The starting design is a 121-residue nanobody (VHH) modelled with all three of its binding loops, CDR1 to CDR3, resting on the target, the Pseudomonas protease inhibitor Inh.

Target sequence: MASSLVLPSRESLAGQWQLSSSSSPARTCVLELAAQPPMLTGDLECATELLGERPSGWEPTPDGLWLFDQQGSGLVHLNRDGAGYSVSRQQGELTLGRKSRD

Starting binder: QVQLVESGGGLVQPGGSLRLSCAASGFTISKHFMTWVRQAPGKGPEWIATITQNGSTYYADSTKGRFTISRDNAKNTLYLQMTSLKPEDTALYYCARTPYLRAAVEDLQYRGPGTQVTVSS

The predicted pose of the binder on its target:
């Protein structure tokens, strides 16, 4: 059975997202994913608290999404999970979900 | 100082195999996306393969199943194993560091000077 994961375009993923962790369930970080260049803005101090390092960029893969620091070093890879992304870590499950666009 | 140096290119007959190497210095390759790109005469650059920080690999359709990207973190060296080579694989092959999965040349943070692969009978 061939498995074909389509690489989503950065434009299709651009917009507002919410980063959260099961270890801090009351804490939700609203982030803006820009398409060109693929950078993160928004509540980066919140994201730093959840990730342990400050994110600066992002890049989709066919099976998920990487968050990067300012030098391009990978911080975390989140796997596809429904309409969003998640990954289980020792600190708990990290989830990146689309924020309603109004 | 970041430096990438490719080696292992050469002349090979159709159906043959080559293994390209890319020695990296000035940074740790396992912390970045590392990519092979080729450029054939008269054509624009073509993304070939990327290995991500966690070791996942991704390939262009034109070379999928024939080329394998890998790395040796202890030697800080990236590899491209090429098999079933065809005349259309003739190109300058170079490695690069980039935060992009399928980067064009202008998106590369750093790249090497390349190694020539020529597939001809």
């Amino acid at each position: 059975m061939a498995s074909s994961l389509v690489l989503p375009s950065r434009e299709s993923l651009a917009g507002q997202w919410q980063l959260s962790s099961s270890s801090s369930p009351a804490r939700t970080c609203v982030l803006e994913l820009a398409a060109q260049p693929p950078m993160l803005t928004g509540d980066l101090e919140c994201a730093t608290e959840l990730l342990g390092e400050r994110p600066s960029g992002w890049e989709p893969t066919p099976d998920g999404l990487w968050l990067f620091d300012q030098q391009g070093s990978g911080l975390v890879h989140l796997n596809r999970d429904g309409a969003g992304y998640s990954v289980s870590r020792q600190q708990g499950e990290l989830t990146l979900g689309r924020k309603s666009r109004d | 100082q970041v430096q990438l140096v490719e080696s292992g290119g050469g002349l090979v007959q159709p159906g043959g195999s080559l293994r390209l190497s890319c020695a990296a210095s000035g940074f740790t390759i396992s912390k970045h996306f590392m990519t092979w790109v080729r450029q054939a005469p008269g054509k624009g650059p073509e993304w070939i393969a990327t290995i991500t920080q966690n070791g996942s690999t991704y390939y262009a359709d034109s070379t999928k199943g024939r080329f394998t990207i890998s790395r040796d973190n202890a030697k800080n060296t990236l590899y491209l194993q090429m098999t079933s080579l065809k005349p259309e694989d003739t190109a300058l092959y170079y490695c690069a560091r980039t935060p992009y999965l399928r980067a064009a040349v202008e998106d590369l943070q750093y790249r090497g000077p390349g190694t020539q692969v020529t597939v001809s009978s």

Numbering runs sequentially along each chain, without an antibody scheme. CDR1 lies against the target's strand residues E59, W66 and F68. CDR2 also meets W66 and reaches the target's T61–D63 loop, while CDR3 extends towards its L7, R10 and P38. Each step makes one edit to the parent, the best design so far. All structures and outcomes here are computed predictions, not measurements.

Problem: Does F33D, in CDR1, favour or disfavour binding to the target?

Solution: It strongly disfavours predicted binding. The parent's F33 rests against target E59, W66 and F68, whereas the variant has no reliable pose. Aspartate probably fails both by removing aromatic packing and by bringing a negative charge near E59.

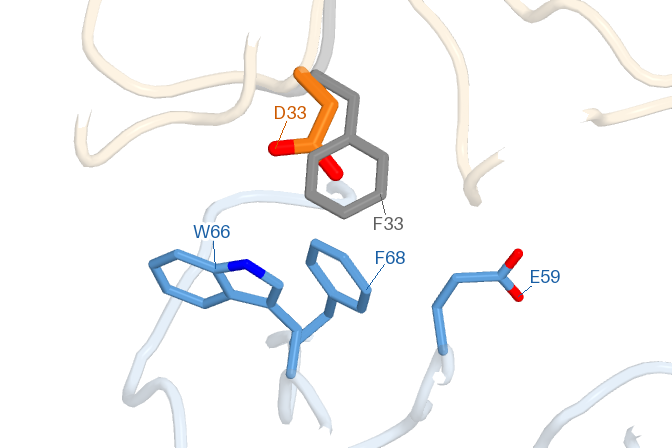
F33D is overlaid on the parent's pose, with the old side chain grey, the new one orange, and target E59, W66 and F68 blue. The close-ups each come from a single predicted structure, whose polar contacts are dashed; the text follows the consensus of the predictions, so the two can differ.

Problem: What's the verdict on L101I, in CDR3?

Solution: Unfavourable, with much weaker predicted binding. L101 contacts target L7, E59 and T61, and its backbone hydrogen-bonds to E59. The variant cannot be placed with confidence. Isoleucine is as large as leucine but branches nearer the backbone, which may spoil a close fit.

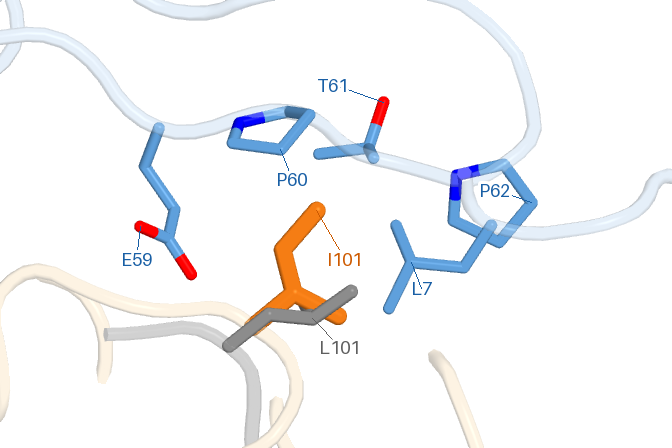
L101I is overlaid on the parent's pose beside target L7, E59 and T61.

Problem: Will the target be bound less tightly after K31H, in CDR1?

Solution: No, about equally tightly in the prediction, so K31 stays. Both residues form a backbone-to-backbone hydrogen bond with target G74, which likely explains why the side chain matters little.

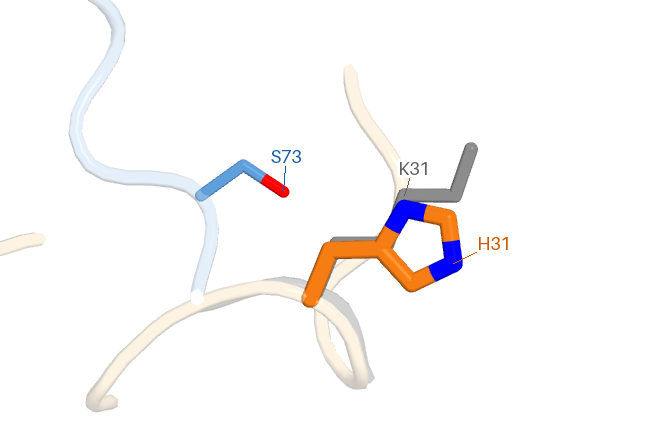
K31H is shown beside target S73.

Problem: Does Y58S, in CDR2, make this nanobody a weaker binder?

Solution: Yes, it is predicted to be far weaker. Y58 lies against target T61 and P62 and hydrogen-bonds to D63. Serine keeps a hydroxyl but is probably too short to do either job, and no dependable pose emerges.

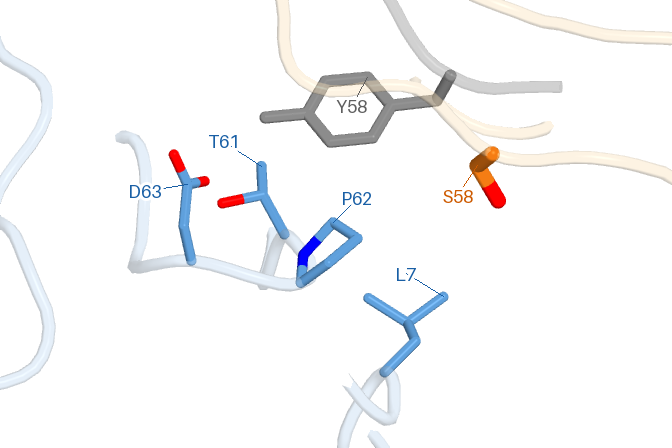
Y58S is shown with target L7, T61, P62 and D63.

Problem: Does Y58A weaken binding?

Solution: Yes, predicted binding falls sharply, and the pose is uncertain. Alanine's methyl group offers little surface to target T61 and P62 and cannot hydrogen-bond to D63, so both of tyrosine's roles are presumably lost.

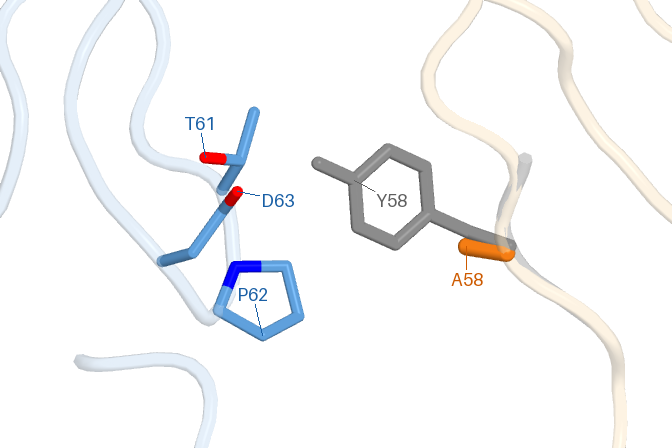
Y58A is overlaid on the parent's pose beside target T61, P62 and D63.

Problem: Is binding favoured or disfavoured by Y58P?

Solution: It is heavily disfavoured in the prediction, with no trustworthy placement. Proline lacks the aromatic ring and hydroxyl that meet the target's T61–D63 loop, and it may also distort the binder's backbone.

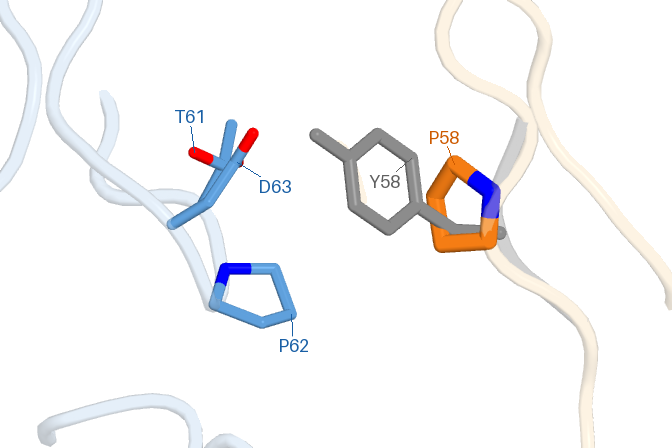
Y58P is laid onto the parent's pose near target T61, P62 and D63.

Problem: What's the verdict on H32M, in CDR1?

Solution: Unfavourable, with far weaker computed binding. H32 only grazes target Q71, G72 and S73, yet the variant has no convincing pose. Such light contacts don't explain so large a loss, though a flexible chain might support CDR1 less well than a ring.

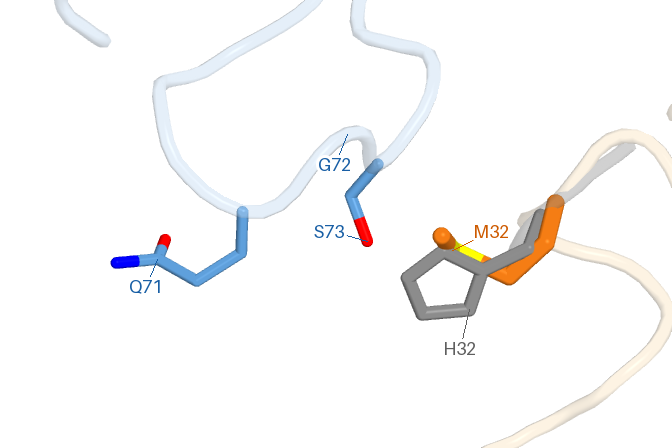
H32M is shown beside target Q71, G72 and S73.

Problem: Will the target be bound less tightly after Y58L?

Solution: Yes, much less tightly, as modelled, and the pose is in doubt. Leucine is hydrophobic but has no flat face for target P62 and no hydroxyl for D63. Hydrophobicity alone seems insufficient here.

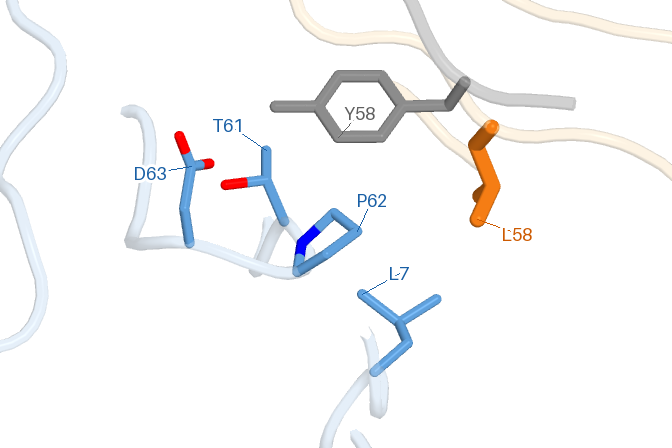
Y58L appears with target L7, T61, P62 and D63.

Problem: Does Y58I make this nanobody a weaker binder?

Solution: Yes, a far weaker one by prediction, again without a reliable pose. Moving the branch point still supplies no hydrogen-bond donor for target D63, so isoleucine likely shares leucine's shortcomings.

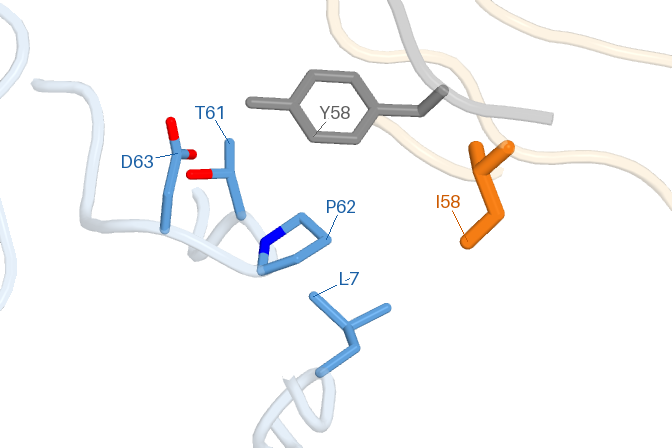
Y58I is drawn among target L7, T61, P62 and D63.

Problem: Does H32F weaken binding?

Solution: No, it strengthens predicted binding, and the variant becomes the parent. Where histidine merely brushes the target's Q71–S73 loop, phenylalanine settles against G72 and S73. Glycine leaves its backbone exposed, which plausibly suits a broad, flat ring.

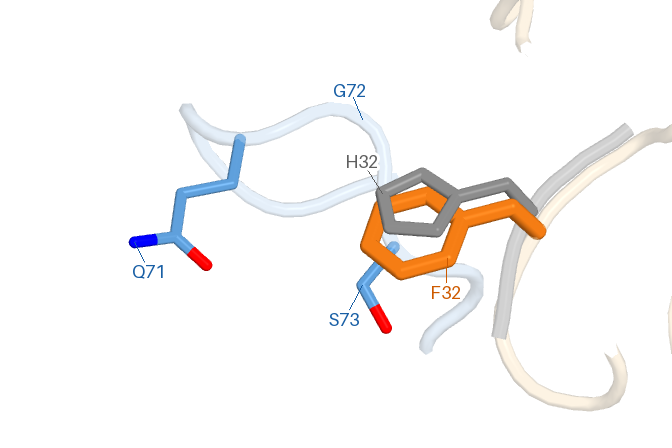
H32F is shown beside target Q71, G72 and S73.

Problem: Does P99T, in CDR3, favour or disfavour binding?

Solution: It greatly favours predicted binding and is carried forward, giving the parent H32F/P99T. P99 makes only glancing contact with target E59, F68 and G72, while T99 packs against F68 and G72. Threonine's branched side chain may fill this spot better, and releasing proline's backbone constraint may help the loop settle.

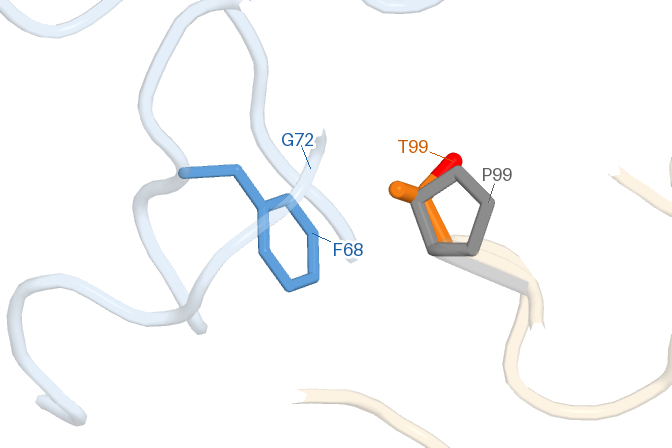
P99T is shown with target F68 and G72.

Problem: What's the verdict on R97S, at the base of CDR3?

Solution: Unfavourable, with weaker predicted binding, so R97 stays. Arginine hydrogen-bonds to the backbone of target Q71, whereas serine, probably too short, makes no consistent target contact. Binder R102 also loses its contact with target L7, suggesting that the effect spreads along CDR3.

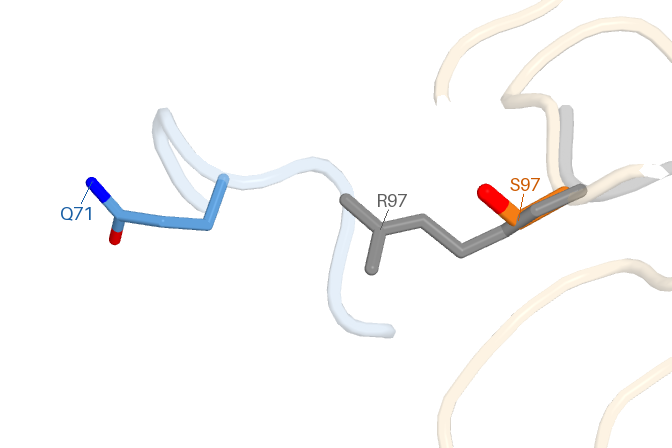
R97S is shown beside target Q71.

Problem: Will the target be bound less tightly after Y58K?

Solution: Yes, far less tightly in the prediction. In this parent, Y58 rests on target P62 and hydrogen-bonds to D63. Lysine could in principle pair with that aspartate, yet no credible pose results. Charge is apparently no substitute for a rigid ring that positions a hydroxyl.

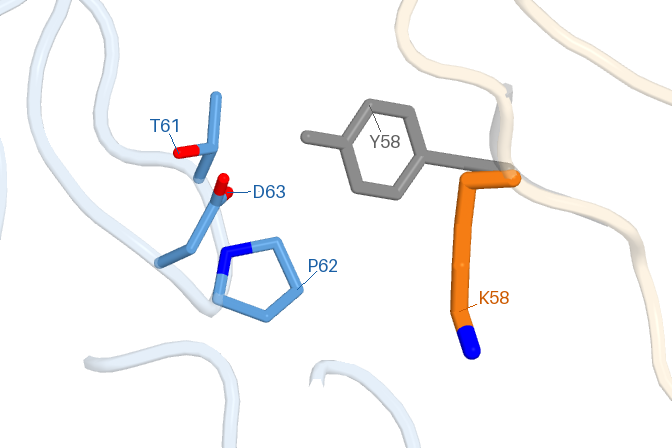
Y58K is overlaid on the parent's pose beside target T61, P62 and D63.

Problem: Does Q53I, in CDR2, make this nanobody a weaker binder?

Solution: No, predicted binding is about unchanged, and the parent stands. Glutamine touches target W66 and G74, while isoleucine keeps only W66. The G74 contact appears dispensable, or else a more hydrophobic contact with the tryptophan offsets its loss.

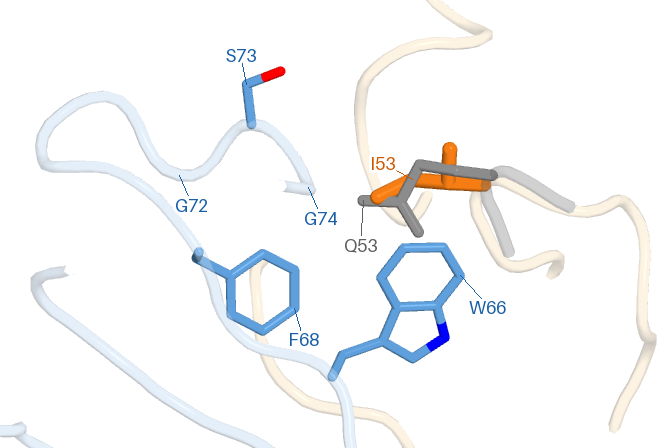
Q53I is shown with target W66, F68 and G72–G74.

Problem: Does N54P, in CDR2, weaken binding?

Solution: Yes, severely, according to the prediction. N54 lies against target W66, and the variant's placement is uncertain. Proline removes the backbone NH and restricts backbone angles, which may break the turn that presents CDR2 to the tryptophan.

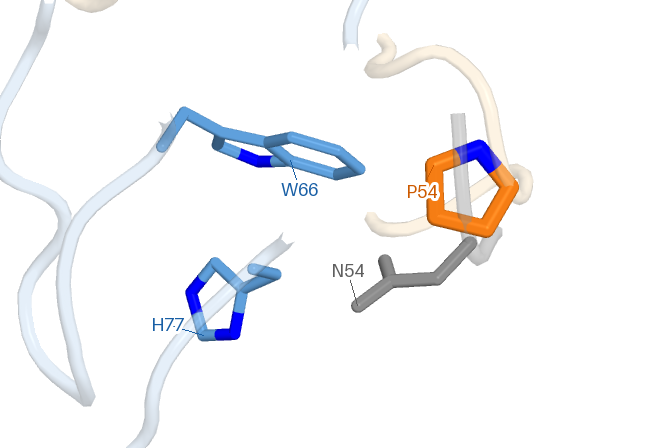
N54P is shown beside target W66 and H77.

Problem: Does Q53P favour or disfavour binding to the target?

Solution: It favours predicted binding and joins the parent. P53 keeps the contact with target W66 and gives up G74, just as isoleucine does, so contacts alone don't explain the gain. Proline may hold CDR2 in a suitable shape here, although the same residue is costly one position along.

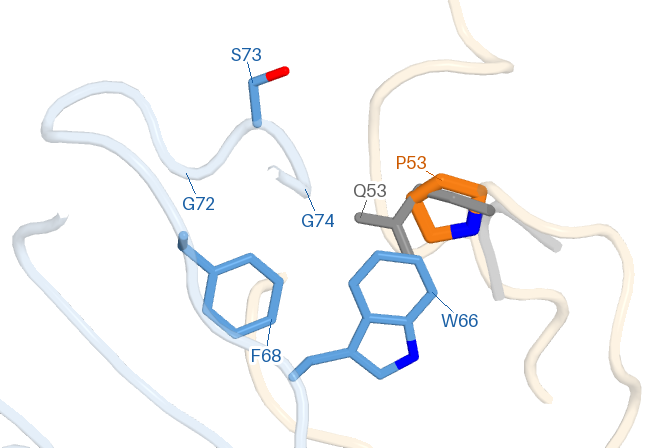
Q53P appears with target W66, F68 and G72–G74.

Problem: What's the verdict on T99A?

Solution: Unfavourable, with weaker computed binding, so T99 is kept. Alanine still meets target F68 but no longer reaches G72. This suggests that threonine contributes through its own side chain, beyond simply replacing proline.

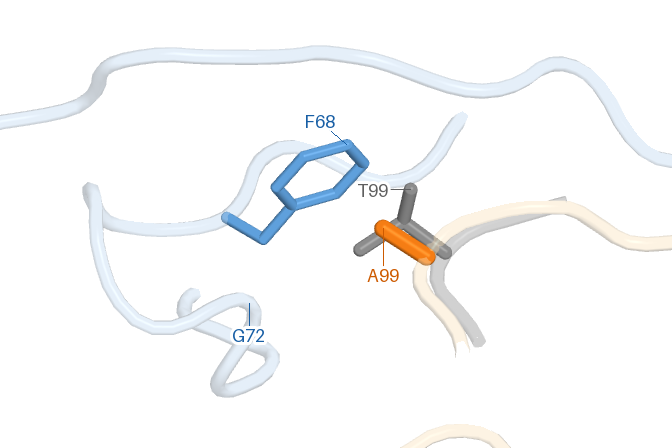
T99A is shown with target F68 and G72.

Problem: Will the target be bound less tightly after F32H?

Solution: No, about equally tightly as modelled, and the parent keeps F32. The restored histidine now lies against target G72 and S73, as phenylalanine does, and adds a hydrogen bond to S73. Phenylalanine's earlier advantage thus seems to depend on context: with Q53P/P99T in place, either ring can reach this loop.

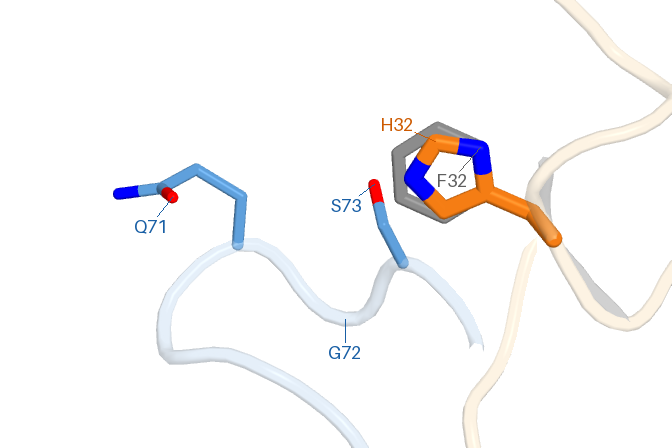
F32H is shown beside target Q71, G72 and S73.

Problem: Does Y100S, in CDR3, make this nanobody a weaker binder?

Solution: No, predicted binding is much the same, and Y100 stays. Tyrosine leans on target R10 and P38, whereas serine only skims R10 and E59. Binder T99 also loses its contact with target G72, but binder D107 gains a salt bridge to R10, in a target helix, which may compensate.

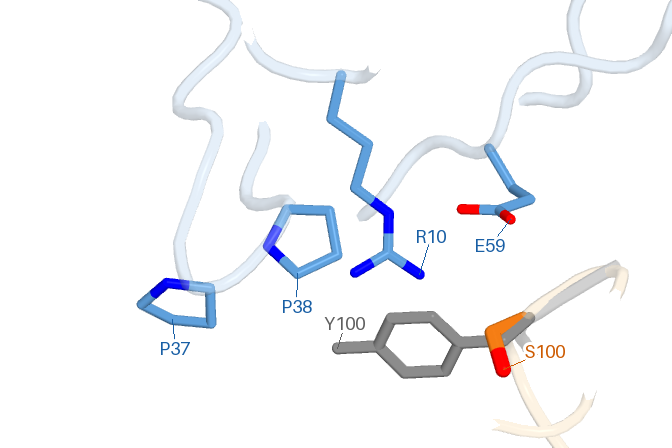
Y100S is shown with target R10, P37, P38 and E59.

The best design in the series is H32F/Q53P/P99T, which ranks far above the start and has a confidently predicted interface.

Final binder: QVQLVESGGGLVQPGGSLRLSCAASGFTISKFFMTWVRQAPGKGPEWIATITPNGSTYYADSTKGRFTISRDNAKNTLYLQMTSLKPEDTALYYCARTTYLRAAVEDLQYRGPGTQVTVSS

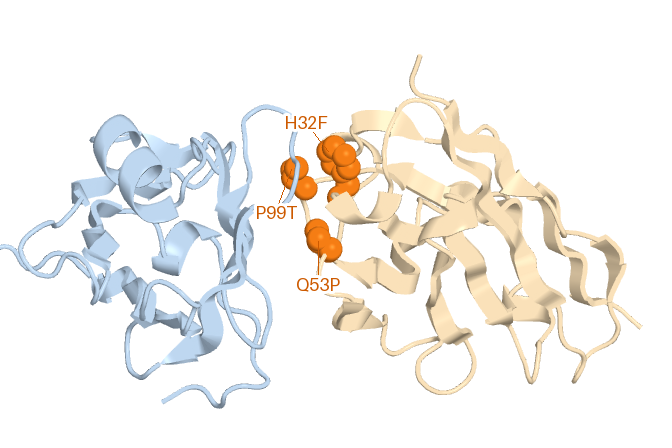
The whole final complex shows the target in pale blue, the binder in pale orange and the side chains of H32F/Q53P/P99T as orange spheres.

Against this target, the predictions favour a binder that covers the strand surface at E59, W66 and F68 while holding the neighbouring loops. Three binder residues appear central: aromatic F33 on that surface, L101 with leucine's particular shape against target L7, E59 and T61, and Y58 with its ring on target P62 and a hydrogen bond to D63. None of the small, aliphatic or positively charged replacements tried can stand in for that tyrosine.

Along the target's Q71–G74 loop, the predictions favour a ring at binder position 32, the long hydrogen-bond donor R97, and T99 spanning target F68 and G72. Beside target W66, they favour P53 followed by N54 in the binder. Binder positions 31 and 100 look more forgiving, though each is probed by only one edit. The choices to avoid in the binder are aspartate at 33, methionine at 32, proline at 54 or 99, isoleucine at 101, shorter side chains at 97 or 99, and the loss of tyrosine at 58.